# Minibinder mutations against a Brevibacillus PLAT domain-containing protein

Target, a PLAT domain-containing protein from Brevibacillus: MKRLGISTVLAFALMLSGASAYASENLQNSNQIEPLASYTYKVTIKTNNADDAGTNSKIQIKLHGSKKDSPWTTLDSAGDDFEQGATGVYYVTASAVLGSIQKIEIKSDGKGNKPGWLPYSFVIQKDTSTWKFYNDKWIGDNGPETVTLTR

Starting minibinder, 90 residues: QNAGDTAAEKRRREELRSRFQELFQRMQQQLYQQIEEAAEAGESSEKLRELERQLDALEALYDEFQRRLSSQSPDEVEAFLEQIERAAAQ

The predicted pose of the binder on its target:
Amino acid sequence: MKRLGISTVLAFALMLSGASAYASENLQNSNQIEPLASYTYKVTIKTNNADDAGTNSKIQIKLHGSKKDSPWTTLDSAGDDFEQGATGVYYVTASAVLGSIQKIEIKSDGKGNKPGWLPYSFVIQKDTSTWKFYNDKWIGDNGPETVTLTR
Amino acid sequence: QNAGDTAAEKRRREELRSRFQELFQRMQQQLYQQIEEAAEAGESSEKLRELERQLDALEALYDEFQRRLSSQSPDEVEAFLEQIERAAAQ
Repeated sequence: MKRLGISTVLAFALMLSGASAYASENLQNSNQIEPLASYTYKVTIKTNNADDAGTNSKIQIKLHGSKKDSPWTTLDSAGDDFEQGATGVYYVTASAVLGSIQKIEIKSDGKGNKPGWLPYSFVIQKDTSTWKFYNDKWIGDNGPETVTLTR
Repeated sequence: QNAGDTAAEKRRREELRSRFQELFQRMQQQLYQQIEEAAEAGESSEKLRELERQLDALEALYDEFQRRLSSQSPDEVEAFLEQIERAAAQ
């Protein structure tokens, strides 16, 4: 099996970065961690900045852990949700510890006048653990749709 | 942003997005495999942290690609992707 030159890719990417100073500064604020409820998972979602990538459809998520699955949770915040190019933060509360998050399901009701949605990343956090899922597909642009993302 | 894109340019951006996603997933899977193998072999904590840092950097490249995909012309994005592809082939 042919191996990819990941080290060369990362060396290339580093030479292009002008933002390394900003990343190190954000790590200095670790003492501001707010405790989450014992079974609450933080979900950070980035919507692509492509034309029409935002949605006003109802979006739900389900977390599939090694020990247990969360219920379906509607992703709704105080502000506008899933705008083109935006980052949103949501919370999923389960009835028990889920373990390692192995896959997630994303459900769109495909309704509203902007039904298609192009999210590109979902970051799940609990305590010191982080699980990241990446997407390149339009969701809900042809009606209700459930998409599964696996690590 | 890309408000002035033609239909052809929008399709091209979608093709570039898919092309990068495939390469990224292969690199990500390779790093996951290396982390698993290092853990099973009982390699040092320092080795495992280095592999995790590489995974984090690869995921940062994903974010950078998405940013360029929306802020640069399709030709510029394709040139960037080709540089990544050439680096990965080495």

The site has two parts. Near the target's N terminus, L4 and a hydrophobic helix (I6 to L16) meet all three binder helices. Binder helices 1 and 2 also cover target strand residues Y120, K132 and Y134 and polar loop residues, including N48, D51 and D136. Structures and binding outcomes here are all computed, and none comes from measurement.

A script chooses each round's mutations and applies them to the template, the best design so far.

Round 1. E59L/R68S/A88G sends predicted binding sharply downward. No reliable pose emerges, and the template stays. Binder E59 packs against target K132 and Y134 and forms a salt bridge with the lysine, which leucine cannot do. That loss may matter, but so may a helix-weakening glycine at binder position 88, whose backbone bonds to target G5.

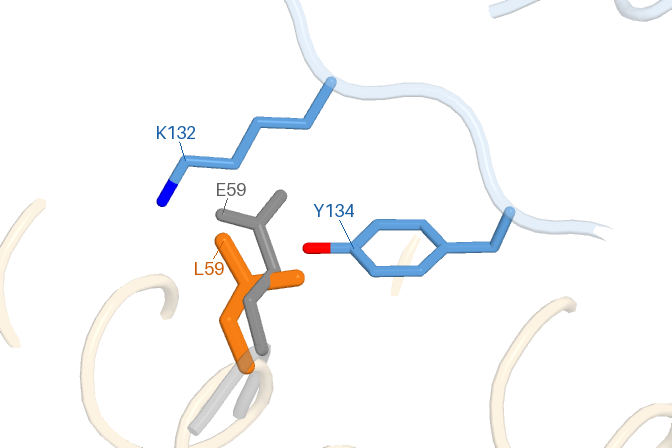
E59L laid onto the template's pose near target K132 and Y134, with the old side chain gray, the new one orange and target residues blue. Each close-up shows one of several predicted models, with close polar atoms joined by dashes; the text follows the consensus of the predictions, so the two can differ.

Round 2. Predicted binding after N2T/Y62R/Q66N is much weaker. The variant cannot be placed with confidence and is dropped. In the template, binder Y62 lies against target Y120 and Y134, and binder Q66 hydrogen-bonds to target N48. Changing both may remove more support than this template can spare.

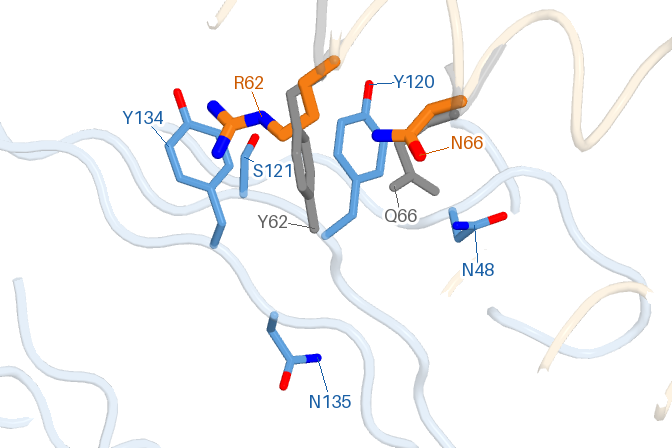
Y62R/Q66N laid onto the template's pose beside target N48, Y120 and Y134.

Round 3. With Q28W/Q54W/D63Y installed, the binder is predicted to be far inferior. Its placement is uncertain, and the template stands. Tyrosine cannot keep binder D63's salt bridge to target K46, and the tryptophans may crowd target Y134 and L10. These effects cannot be separated.

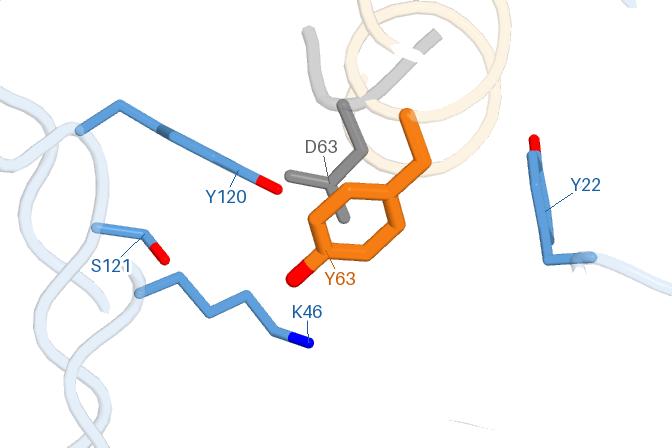
D63Y with target Y22, K46 and Y120.

Round 4. Given E14F/D56N/S70T, the binder is expected to bind far worse. It finds no dependable pose and is set aside. Binder E14 and D56 only graze target W138 and K132, while binder S70 rests on target N49. Such modest contacts do not explain so large a drop.

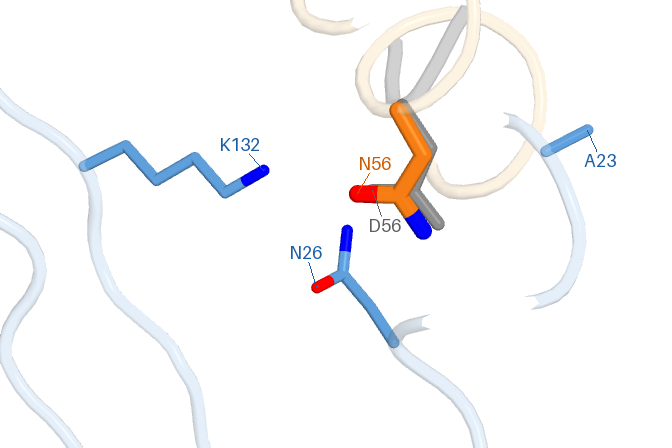
D56N with target A23, N26 and K132.

Round 5. Should Q21F be made, predicted recognition of the target improves greatly. Binder Q21, on helix 1, packs only against target D136, whereas F21 spans target Y134, N135 and D136. The ring probably offers a broader, more rigid surface to the tyrosine and its neighbours. Binder E14 also settles against target W138, and binder Y62 gains a hydrogen bond to the target Y120 backbone. This single mutation earns the credit and enters the template.

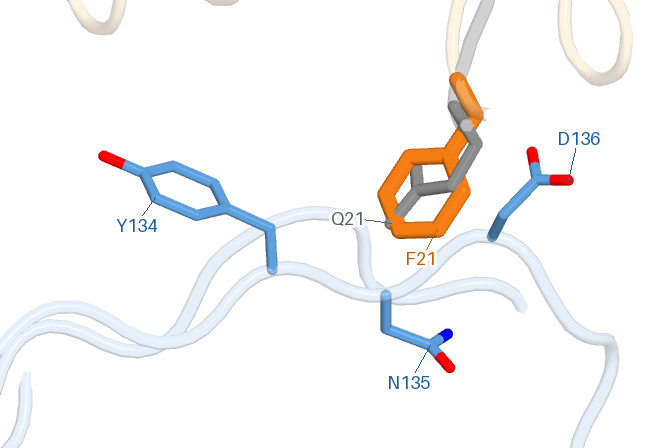
Q21F with target Y134, N135 and D136.

Round 6. R17F/Y32E/Q83L is flagged as much looser than the template in prediction. Binder R17 gives target D136 a salt bridge and a backbone hydrogen bond and also touches target L118; F17 keeps only the packing against D136. Binder K10 loses target D51 too. The weakened hold on these loops plausibly outweighs a new salt bridge from binder E32 to target R151. Nothing is kept.

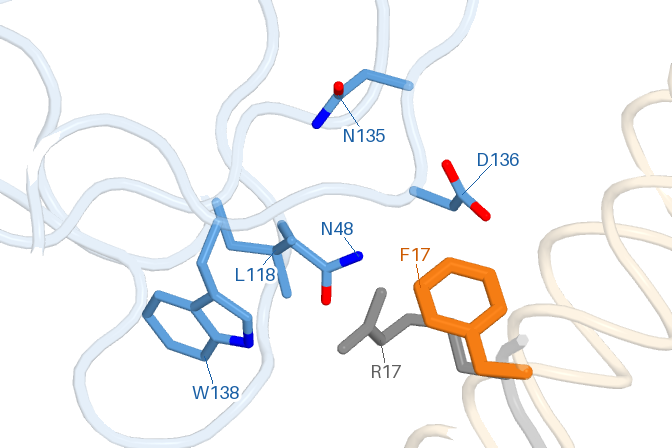
R17F with target L118, D136 and W138.

Round 7. K10E/A57D/L61I moves predicted binding downward. Binder E10 puts a like charge beside target D51, where lysine makes a salt bridge, and binder D57 sets a carboxylate against hydrophobic target L10. Either could be costly. Binder I61 keeps the contact with target A13. The template is unchanged.

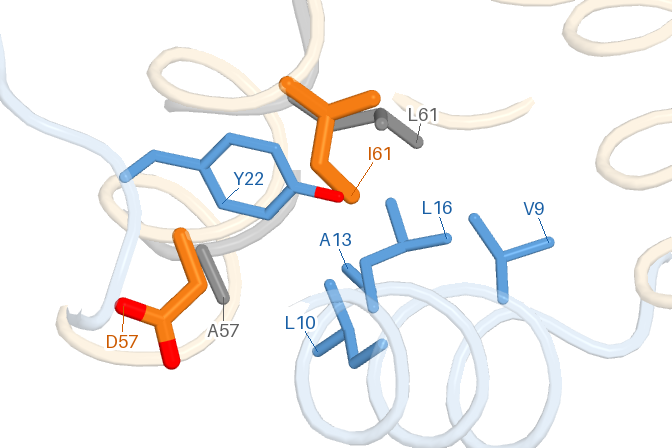
A57D/L61I with target L10, A13 and Y22.

Round 8. Modelled binding after Y32Q/S70N/F80Y is stronger. Binder N70 retains serine's contact with target N49, reaches target A50 and hydrogen-bonds to target N48, suggesting that the longer amide suits this polar loop. Binder Y80 covers target F12 and L16 as phenylalanine does, while binder Q32 largely lets go of target R151. No mutation is tested alone, and all three carry forward.

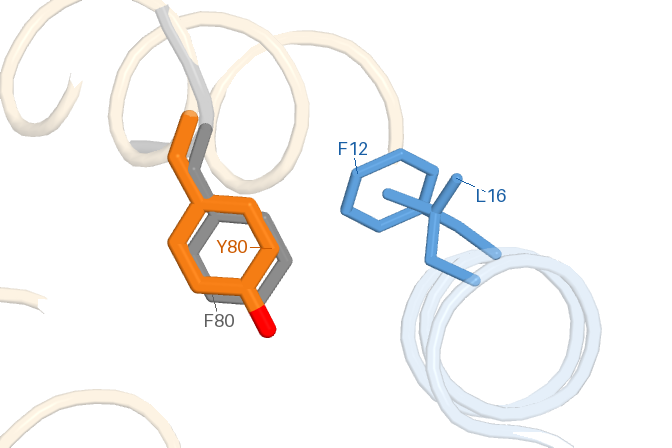
F80Y with target F12 and L16.

Round 9. With M27F installed, the binder is predicted to be roughly equivalent. The ring keeps methionine's contacts with target I6 and V9 but not L4, and binder L23, R26 and Q30 also lose contacts with target L4. That leucine may therefore contribute little, or the ring may compensate. The template keeps M27.

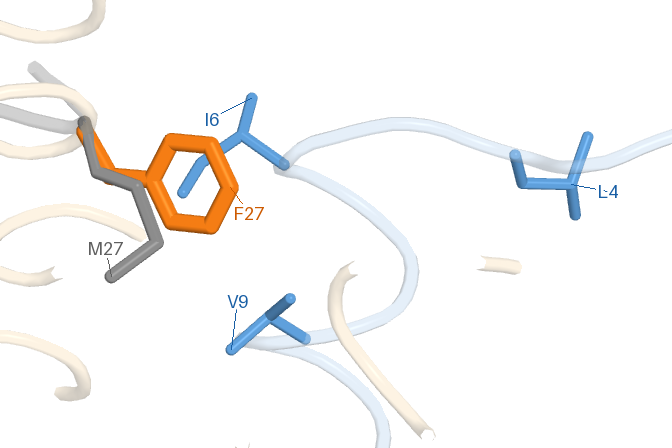
M27F with target L4, I6 and V9.

Round 10. If the current template is given N2T/Y62R/Q66N, it is expected to bind better. Binder R62 preserves tyrosine's packing against target Y120 and Y134 and its bonds to the target backbone. Its own backbone now bonds to target Y120, as does binder D63. Binder N66 keeps the bond to target N48, and binder T2 hydrogen-bonds to target D51 as binder K10 releases it. All three join the template. The same mutations fare badly in round 2, so the changes adopted since then probably supply the support they need.

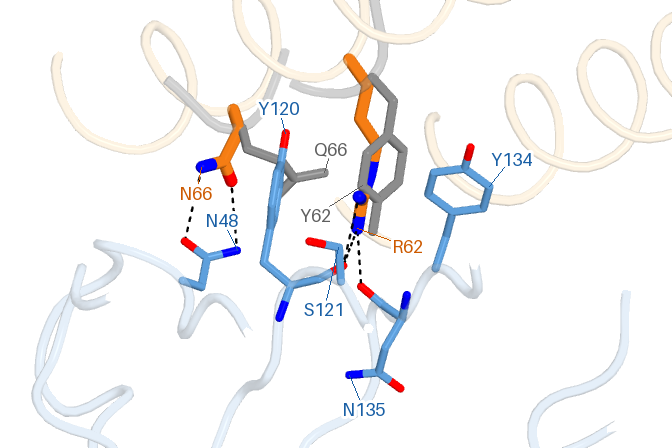
Y62R/Q66N with target N48, Y120, Y134 and N135.

Round 11. Should Q25M/Q28A/Q83E be made, computed recognition continues essentially unaltered. Binder M25 packs more fully against target Y134, which binder A28 still touches, and binder E83 stays on target F12. Gains and losses elsewhere appear to balance. None is adopted.

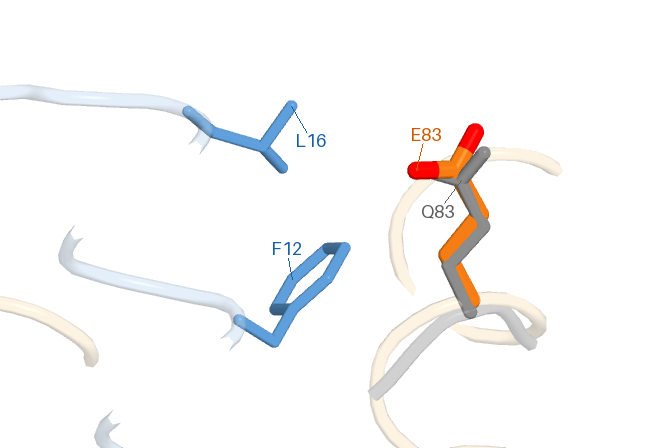
Q83E with target F12 and L16.

Round 12. F21D/L31A/I84K is flagged with a prediction of far looser binding. No convincing pose remains, and the variant is discarded. Aspartate replaces binder F21's ring with a negative charge near target D136, alanine shortens the side chain facing target I6, and lysine brings charge to target F12. Each is a plausible cause.

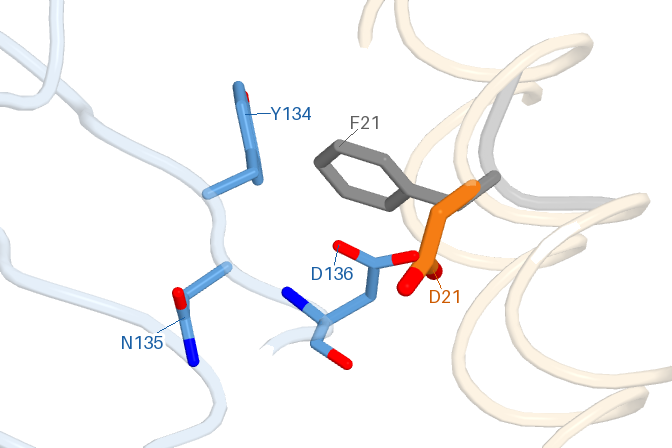
F21D laid onto the template's pose near target Y134, N135 and D136.

Round 13. For L23M/R62N/E64I, the predicted direction of binding is downward. Binder N62 only brushes target Y120 and Y134 and loses arginine's hydrogen bonds, probably because it is too short. Binder M23 also loses steady contact with target L4. New packing between binder I64 and target S17 apparently fails to compensate, and the template stays.

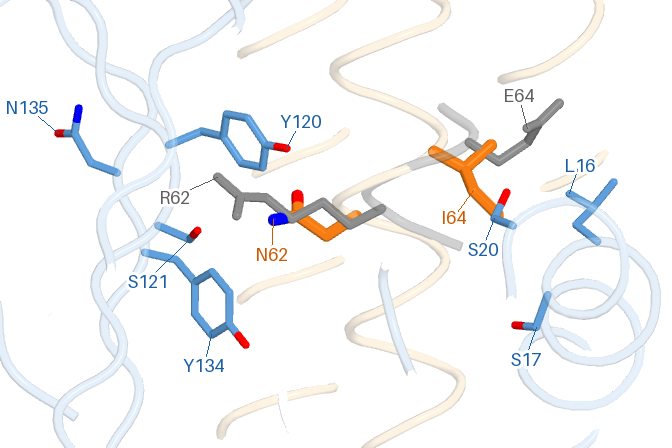
R62N/E64I with target S17, Y120, Y134 and N135.

Round 14. Predicted binding after Q28S/E36D/D56N is about the same. Binder S28 remains on target Y134, binder D36 gains a salt bridge to target R151, and binder N56 hydrogen-bonds to target K132. Losses elsewhere, including binder R62's packing against target Y134, may offset these gains. The template is retained.

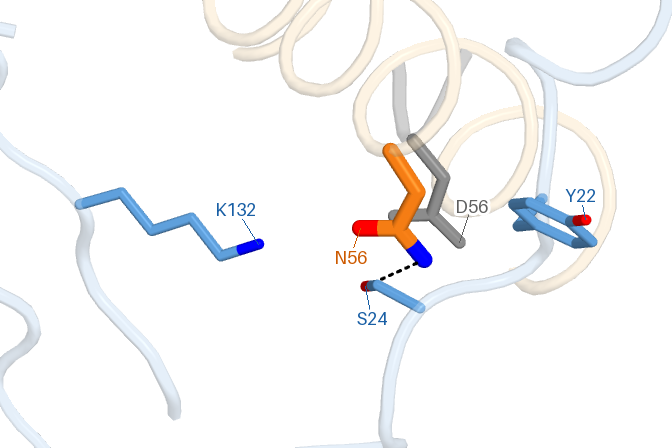
D56N with target Y22, S24 and K132.

Round 15. With E36D alone installed, the binder is modelled as about equivalent. Neither acid holds a steady target contact, so the salt bridge in round 14 seems to depend on the accompanying mutations. The template keeps E36.

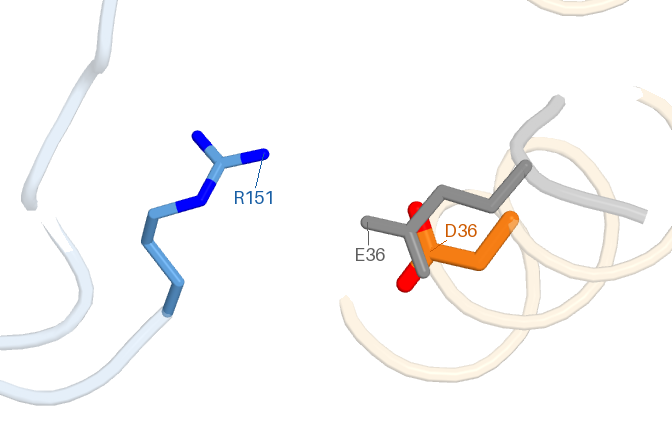
E36D with target R151.

The best design is the round 10 template, carrying N2T/Q21F/Y32Q/Y62R/Q66N/S70N/F80Y. It is predicted to bind far better than the start, with a confidently modelled interface.

Final sequence: QTAGDTAAEKRRREELRSRFFELFQRMQQQLQQQIEEAAEAGESSEKLRELERQLDALEALRDEFNRRLNSQSPDEVEAYLEQIERAAAQ

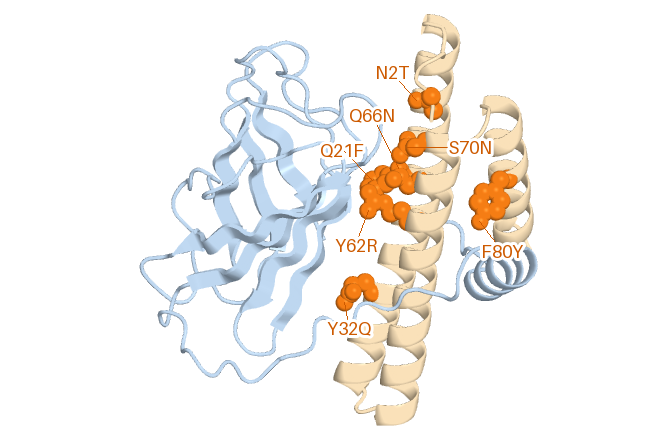
The final complex, with the target pale blue, the binder pale orange and side chains that differ from the start as orange spheres.

The predictions favor an aromatic ring at binder position 21, lying across target Y134 to D136; this is the only gain traced to one mutation. Binder position 62 appears to need a long side chain that both packs against the target tyrosines and bonds to backbone: tyrosine, or arginine once the earlier gains are in place. Amides at binder positions 66 and 70 suit the target's N48 loop, and the best design retains binder R17, E59 and D63 facing target D136, K132 and Y120. Along the target's hydrophobic helix, it keeps binder M27, L31, A57 and I84, with an aromatic at 80.

On the evidence of combined mutations, the predictions disfavor charge at binder positions 21, 57 and 84, an acid facing target D51, a short residue at 62, and hydrophobic replacements for R17 or E59. Extra salt bridges to target R151 come with no predicted gain in any variant that forms them.